# Ranking minibinder substitutions against a phage minor tail protein

How does a small protein cover a patch that is part greasy and part charged? That is the problem posed by this site on a minor tail protein from Caudoviricetes, the tailed phages. A short helix exposes aromatic and aliphatic side chains next to a pair of aspartates, while the neighboring loops offer arginines and bare backbone. A binder has to shield the nonpolar surface without stranding charges away from water.

The target sequence, which may be one domain of the protein, is: MPTFRKVEIVDARKFEDSNGDDLVFWVLSNGGRATHVQDDFGQRIRVYEHRTSNTSTPAFPGDWIEHRQDGSFEVTRQQVIDTYEEV

The starting design, a 92-residue minibinder, is: LEEITLLVALDQLPDGRIVLQVAIRRDGKVSVSDEVTSSDPDEILAAVKELLKDLDAEEAIERAERVLREAERLGVEIDEVVILVTFRQRPR

This is the structural model for those sequences.
Amino acid sequence: MPTFRKVEIVDARKFEDSNGDDLVFWVLSNGGRATHVQDDFGQRIRVYEHRTSNTSTPAFPGDWIEHRQDGSFEVTRQQVIDTYEEV
Amino acid sequence: LEEITLLVALDQLPDGRIVLQVAIRRDGKVSVSDEVTSSDPDEILAAVKELLKDLDAEEAIERAERVLREAERLGVEIDEVVILVTFRQRPR
């Protein structure tokens, strides 16, 4: 019985204190949808998995935004990223 | 002269509303507008013009207008339109 390993390579970028607008630019330039929200309690990026999604997932500094091969975006926690293999 | 990169993103939601965002990169710094949402393409075009009013952005404005007018004329949805324009202008 053959067994297979399936590998997906993604482009993931870490949200840091100073790069929120750069990340939104990156998301938009790749056809995604995101907004950068800053208020008295901090900042977050609302990331939509698909452009037609009705709901967003917040990314906070220390989180990652992942651009998948199918064109979708995801907020990925550092502990998940730590399981990835850097290429 | 300073080099400017403009990004105009247009999407249409399932309920027919159009979502606009504008991002500007100048001198290595990026700024991104709040979303502007309207079912009226004339309101969206007016927002594009207002957000880009201090820039020599005629190409981006013309392309945005063409997208909005052709989508309305053909009765099709706006899907993943990204207008990306790089140009140089005198600092202000």
């Amino acid at each position: 019985m053959p067994t297979f390993r399936k590998v997906e390579i993604v482009d993931a970028r870490k949200f840091e204190d100073s790069n929120g607008d750069d990340l939104v630019f990156w998301v938009l330039s790749n056809g995604g949808r995101a907004t950068h929200v800053q208020d008295d309690f901090g900042q977050r990026i609302r990331v939509y998995e698909h452009r037609t999604s009705n709901t967003s997932t917040p990314a906070f500094p220390g989180d990652w935004i992942e651009h998948r091969q199918d064109g979708s975006f995801e907020v990925t926690r550092q502990q998940v990223i730590d399981t990835y293999e850097e290429v | 002269l300073e080099e400017i990169t403009l990004l105009v993103a247009l999407d249409q939601l399932p309920d027919g509303r159009i979502v606009l965002q504008v991002a500007i990169r100048r001198d290595g710094k990026v700024s991104v507008s709040d979303e502007v949402t309207s079912s009226d393409p004339d309101e969206i075009l007016a927002a594009v013009k207002e957000l880009l009013k201090d820039l020599d952005a005629e190409e981006a404005i013309e392309r945005a207008e063409r997208v909005l007018r052709e989508a309305e004329r053909l009765g099709v949805e706006i899907d993943e339109v990204v207008i990306l324009v790089t140009f140089r202008q005198r600092p202000r």

Every structure and every shift in binding described here is computed, and none has been checked by experiment.

At the start, binder Leu7, Gln21, Ala23, Arg25, Val30 and Val32 extend from three strands toward the target helix, several of them converging on target Phe25. Binder Asp11 and Glu35 form salt bridges with target Arg51 and Arg33, respectively. Each round modifies the template, meaning the best design so far, and is judged against it.

## Round 1: Glu35Asp

Glu35Asp ranks lower than the template. Binder Glu35 sits in a loop, pairing with target Arg33 and resting against target Thr35. Aspartate keeps the charge but is one methylene shorter, so it may place the carboxylate poorly. The variant has no reliable modelled pose in which to check that idea. The template stands.

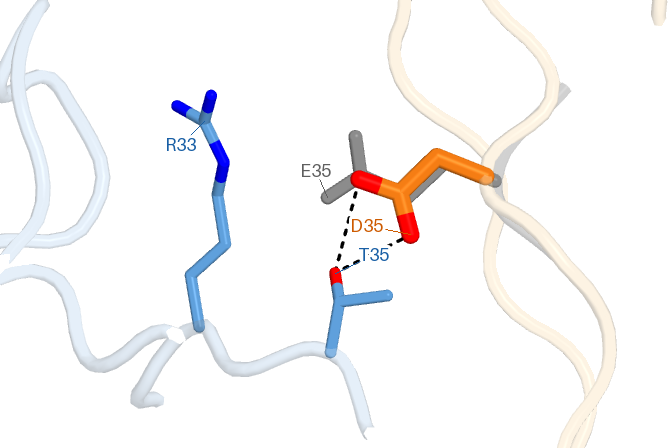
Glu35Asp beside target Arg33 and Thr35, with the old side chain in gray, the new one in orange and target residues in blue. Only one of the repeated predictions is pictured each time, with dashes for its possible hydrogen bonds; some don't hold up in repeat predictions, and the text doesn't count them.

## Round 2: Arg25Lys

Arg25Lys leaves the ranking essentially unchanged. At this position on the binder's second strand, both arginine and lysine lie against target Phe25. Each has a long aliphatic stem and a positive tip, either of which can suit an aromatic ring, so the guanidinium group itself seems dispensable. The template keeps arginine.

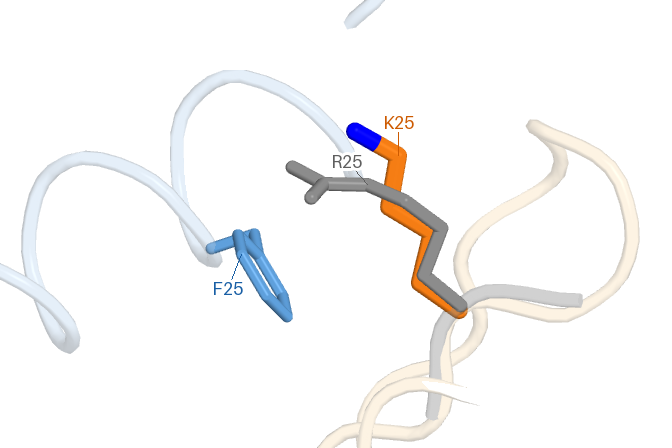
Arg25Lys on the binder, shown with target Phe25.

## Round 3: Ala23Ile

Ala23Ile is strongly disfavored by the calculation. Binder Ala23, also on the second strand, meets target Phe25 with just a methyl group. The isoleucine variant cannot be placed with confidence, but crowding is a reasonable inference: a bulky, branched side chain could occupy the space that the ring needs. Alanine stays.

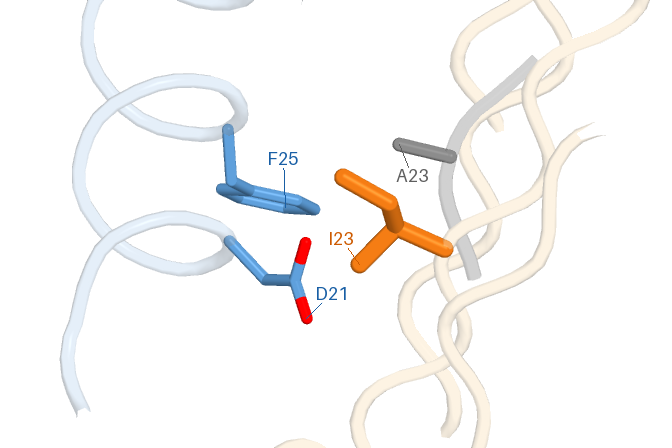
Ala23Ile with target Asp21 and Phe25.

## Round 4: Leu7Ser + Leu10Arg

With Leu7Ser + Leu10Arg, the modelled interaction gets much weaker. Both positions are on the binder's first strand. Leu7 packs against target Phe25, Leu28 and Ser29, whereas Leu10 only grazes target Arg51.

No dependable pose emerges for the pair. Serine would remove nonpolar surface from the helix contact, and arginine could bring a like charge near Arg51, but this round cannot apportion the blame. Neither is retained.

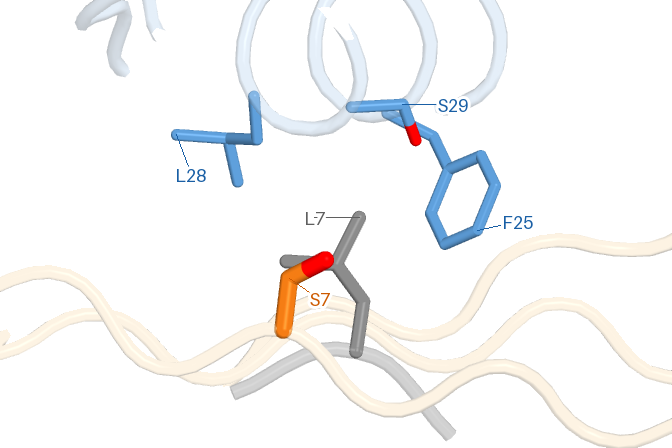
Leu7Ser with target Phe25, Leu28 and Ser29.

## Round 5: Glu80Gly

Glu80Gly ranks higher than the template. In its binder loop, Glu80 leans on target Arg51 without forming a salt bridge, and glycine keeps only a marginal contact. Less contact does not itself explain a gain. Glycine may let the loop relax, or it may relieve crowding of negative charge next to binder Asp79. Gly80 is carried forward.

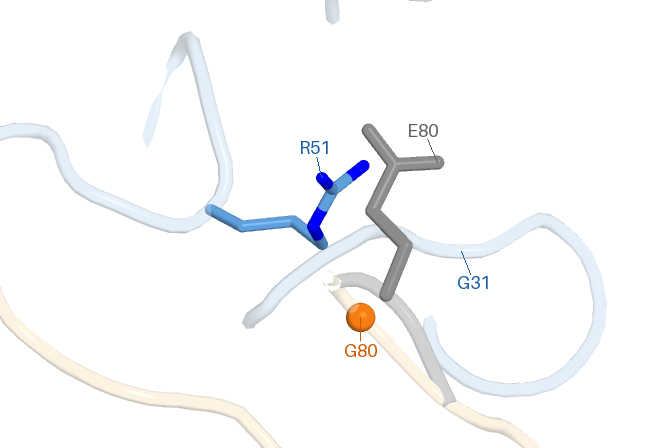
Glu80Gly with target Gly31 and Arg51.

## Round 6: Arg25Glu + Glu35Val

Arg25Glu + Glu35Val ranks far below the new template. Binder Glu25 hardly reaches target Phe25, against which arginine packs. Binder Val35 loses the salt bridge to target Arg33 and only brushes target Thr35.

Two contacts thus erode together, and their costs cannot be separated here. Chemically, a carboxylate is a poor partner for an aromatic face, especially on a helix that also carries aspartates. The template is unchanged.

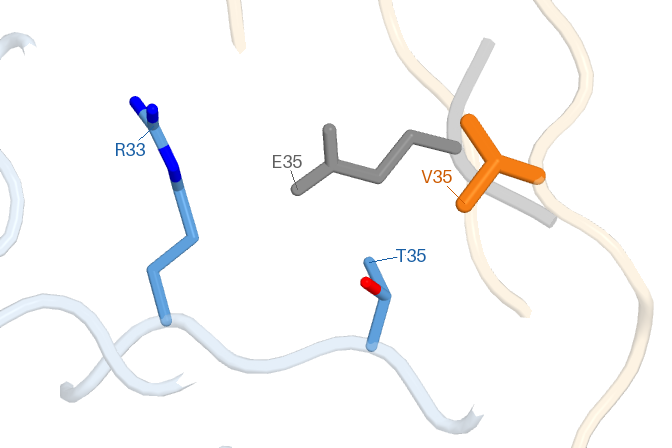
Glu35Val with target Arg33 and Thr35.

## Round 7: Leu7Ser + Val82Glu

The calculation heavily disfavors Leu7Ser + Val82Glu. Binder Val82, on the fifth strand, lies at the fringe of target Leu28, Ser29 and Gly31, where a carboxylate might face backbone carbonyls unfavorably. The variant's own pose is uncertain.

Both pairs containing Leu7Ser fall sharply, which suggests that the leucine's packing matters, although neither tests it alone. Both substitutions are dropped.

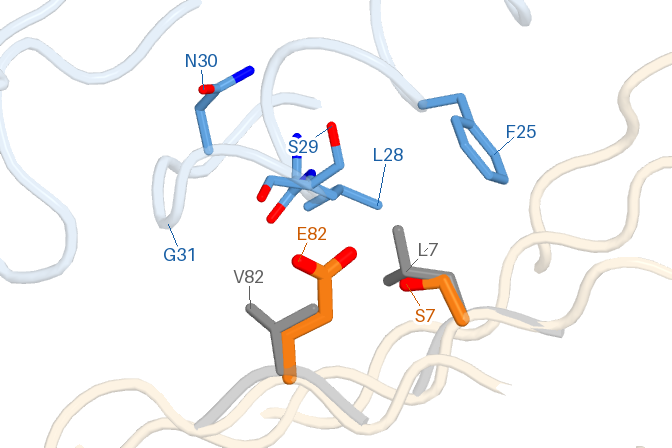
Leu7Ser + Val82Glu laid onto the template's pose, with target Phe25, Leu28, Ser29, Asn30 and Gly31.

## Round 8: Val30Ala + Thr37His

Val30Ala + Thr37His is favored by the calculation. On the binder's third strand, Val30 contacts target Asp21 and Phe25. Alanine keeps the Phe25 contact, packs against target Asp22 and makes a backbone hydrogen bond to it. On the fourth strand, Thr37 has no consistent target contact, and histidine just reaches target Arg33.

Neighbors gain as well. Binder Lys29 forms a salt bridge with target Asp22 and a hydrogen bond to the backbone of target Ser18, while binder Val32 adds a backbone hydrogen bond to target Asp21. A smaller residue 30 may let the strand settle closer, but that does not establish which substitution earns the gain. Both enter the template.

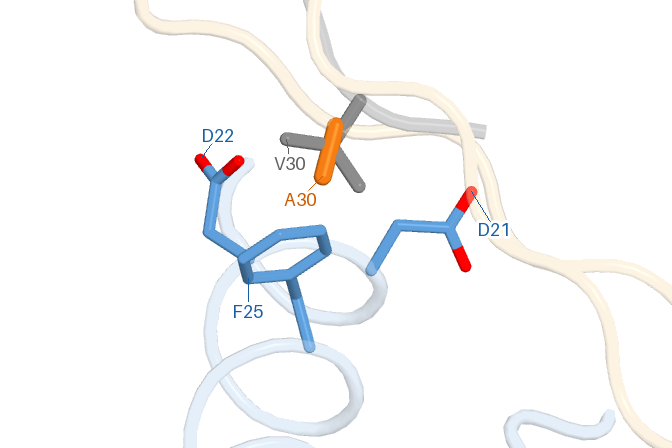
Val30Ala with target Asp21, Asp22 and Phe25.

## Round 9: Pro41Val

Pro41Val ranks level with the template. This position is in the binder's first helix, and neither residue makes a lasting contact with the target, which fits the neutral result. Proline remains.

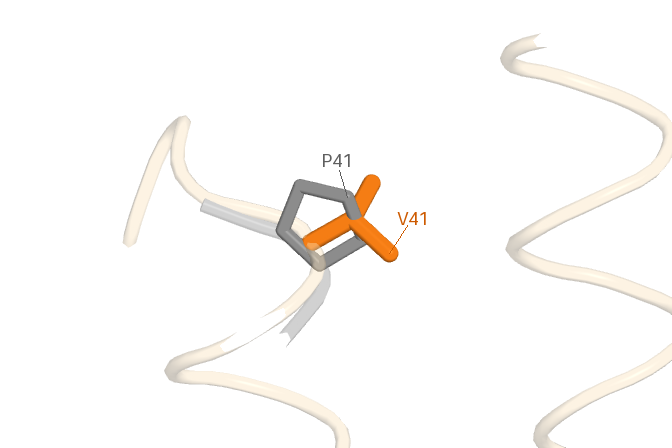
Pro41Val, with no target residue close enough to be drawn.

## Round 10: Ala23Asn + Val32Arg

Ala23Asn + Val32Arg makes the modelled interaction far weaker. In the template, binder Ala23 meets target Phe25, and binder Val32, on the third strand, fits against target Asp21 and Val24.

Arginine could in principle pair with Asp21, yet the variant yields no trustworthy pose. Both substitutions put larger, polar groups into close packing positions, so either could be responsible. The result is consistent with the limited room at position 23 inferred from Ala23Ile. Neither is kept.

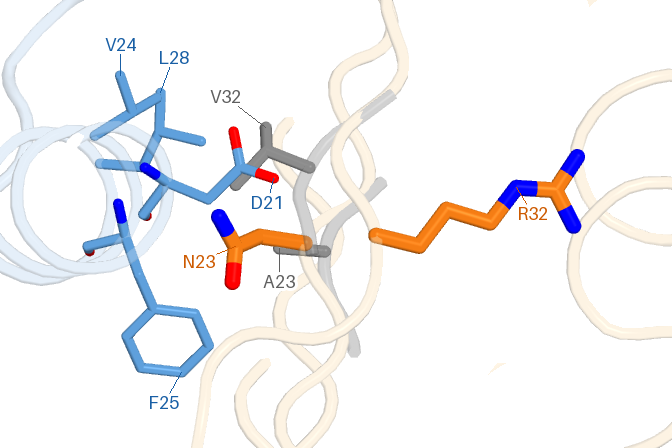
Ala23Asn + Val32Arg laid onto the template's pose, with target Asp21, Val24, Phe25 and Leu28.

## Round 11: Leu13Phe

Leu13Phe makes no appreciable difference to the ranking. Leucine, on the binder's first strand, skims target Arg33. Phenylalanine packs against both Arg33 and target Thr52, and binder Lys29 gains packing with target Asp22. The added contact brings no predicted benefit, perhaps because this edge remains exposed to solvent. Leu13 stays.

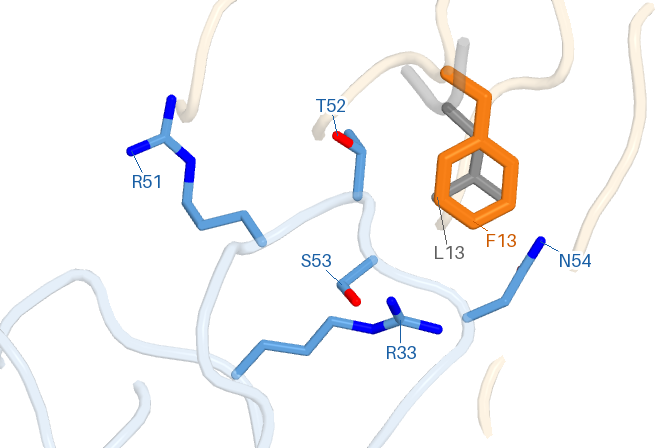
Leu13Phe with target Arg33, Arg51, Thr52, Ser53 and Asn54.

## Round 12: Val82Arg

With Val82Arg, the modelled interaction gets stronger. Where valine scarcely reaches the target, binder Arg82 hydrogen bonds to the backbone of target Leu28 and Gly32 and lies against target Gly31. The backbone hydrogen bond from binder Val32 to target Asp21 is lost.

Carbonyls at the end of a helix often lack partners, and arginine has the reach and the donors to serve them. Valine and glutamate offer no such side-chain donors, so this reading fits all three residues tried. Arg82 joins the template.

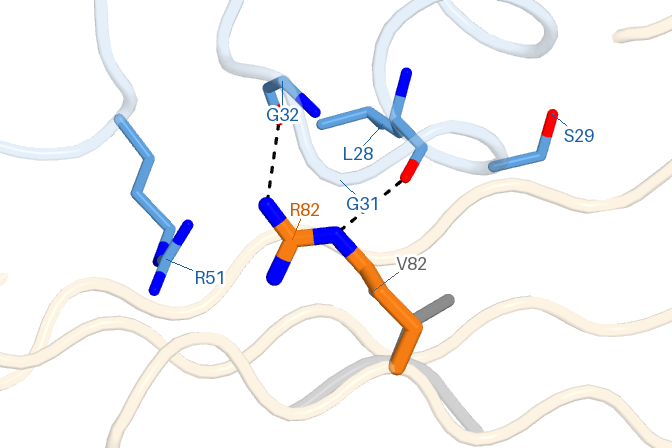
Val82Arg with target Leu28, Ser29, Gly31, Gly32 and Arg51.

## Round 13: Glu35Ala

Glu35Ala is neither favored nor disfavored. Alanine gives up the salt bridge to target Arg33 and most of the contact with target Thr35, while binder Val32 regains its backbone hydrogen bond to target Asp21.

The bridge therefore looks dispensable in this template, whether through compensation or because it contributes little. That cautions against blaming the aspartate and valine results simply on a lost bridge; those side chains may carry their own penalties, and valine comes paired with Arg25Glu. Glu35 is retained.

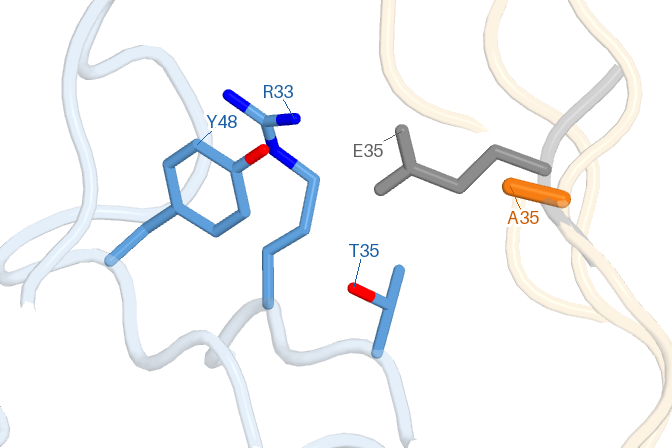
Glu35Ala with target Arg33, Thr35 and Tyr48.

## Round 14: Ala30Val

Ala30Val, a return to the starting residue, ranks about the same. Both side chains contact target Asp21, Asp22 and Phe25, though valine lacks the backbone hydrogen bond to Asp22. Alanine is apparently not essential in this background, so the gain in round 8 cannot simply be assigned to it. The template keeps Ala30.

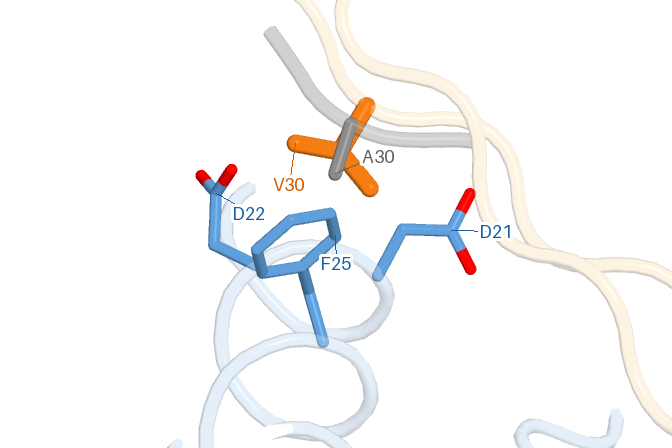
Ala30Val with target Asp21, Asp22 and Phe25.

## Round 15: Asp11Leu

Asp11Leu is disfavored by the calculation. Binder Asp11, on the first strand, packs against target Arg51 and forms a salt bridge with it. Leucine makes only glancing contact with target Arg33 and Arg51.

Binder Arg82 also loses its hydrogen bonds to target Leu28 and Gly32, and gains packing against target Ser29. The charge pair may therefore help hold this whole side of the interface in position. Aspartate stays.

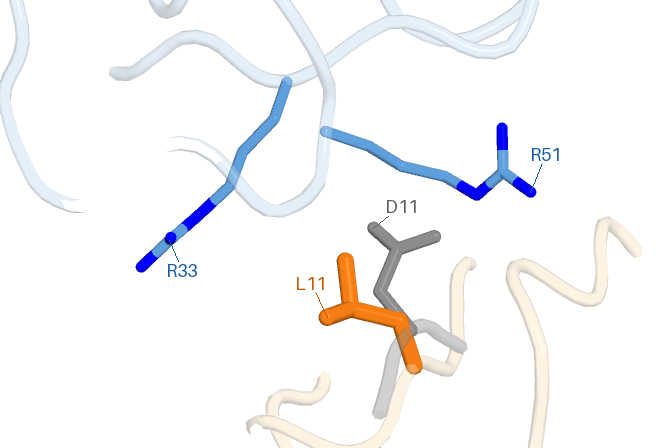
Asp11Leu with target Arg33 and Arg51.

## Round 16: Pro14Thr

Pro14Thr leaves the predicted interaction about where it is. Proline, in a binder loop, is only just in contact with target Thr52, and threonine has no regular partner. Little seems to depend on that contact, and the template is unchanged.

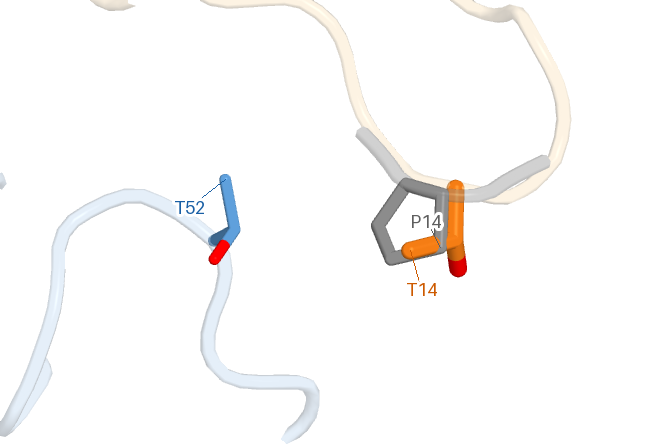
Pro14Thr with target Thr52.

## The highest-ranked design

The best of the series is the template from round 12, carrying Val30Ala + Thr37His + Glu80Gly + Val82Arg. It ranks far higher than the start, and its interface is predicted with confidence.

Its sequence is: LEEITLLVALDQLPDGRIVLQVAIRRDGKASVSDEVHSSDPDEILAAVKELLKDLDAEEAIERAERVLREAERLGVEIDGVRILVTFRQRPR

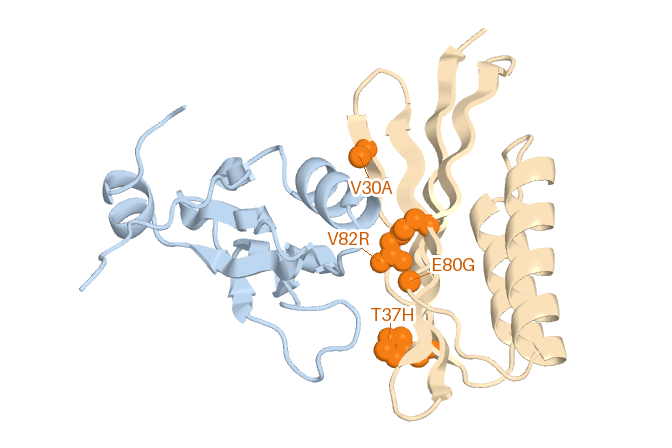
The final complex, with the target in pale blue, the binder in pale orange and the side chains that differ from the start as orange spheres.

## What this target wants from a binder

The predictions favor a close, largely nonpolar fit over target Val24, Phe25 and Leu28. On the binder, that means leucine at 7, a very small residue at 23, a long positive side chain at 25, alanine or valine at 30, and valine at 32. The evidence for 7 and 32 comes only from paired substitutions. Binder Gln21, never varied, contacts target Leu28 and hydrogen bonds to the backbone of target Ala34.

Around that patch, the calculation favors binder Asp11 opposite target Arg51, glycine at 80, and arginine at 82 to reach the target backbone. Binder Asp79 also pairs with Arg51 in the final model. The salt bridge from binder Glu35 to target Arg33 appears optional, since alanine is tolerated, although aspartate ranks lower in the starting background.

The predictions argue against bulk at binder position 23 and against replacing the carboxylate at 11 with a nonpolar group. Less directly, they argue against a small polar residue at 7, a negative charge at 25 or 82, and arginine at 32. The substitutions tried at 13, 14 and 41 offer no predicted gain.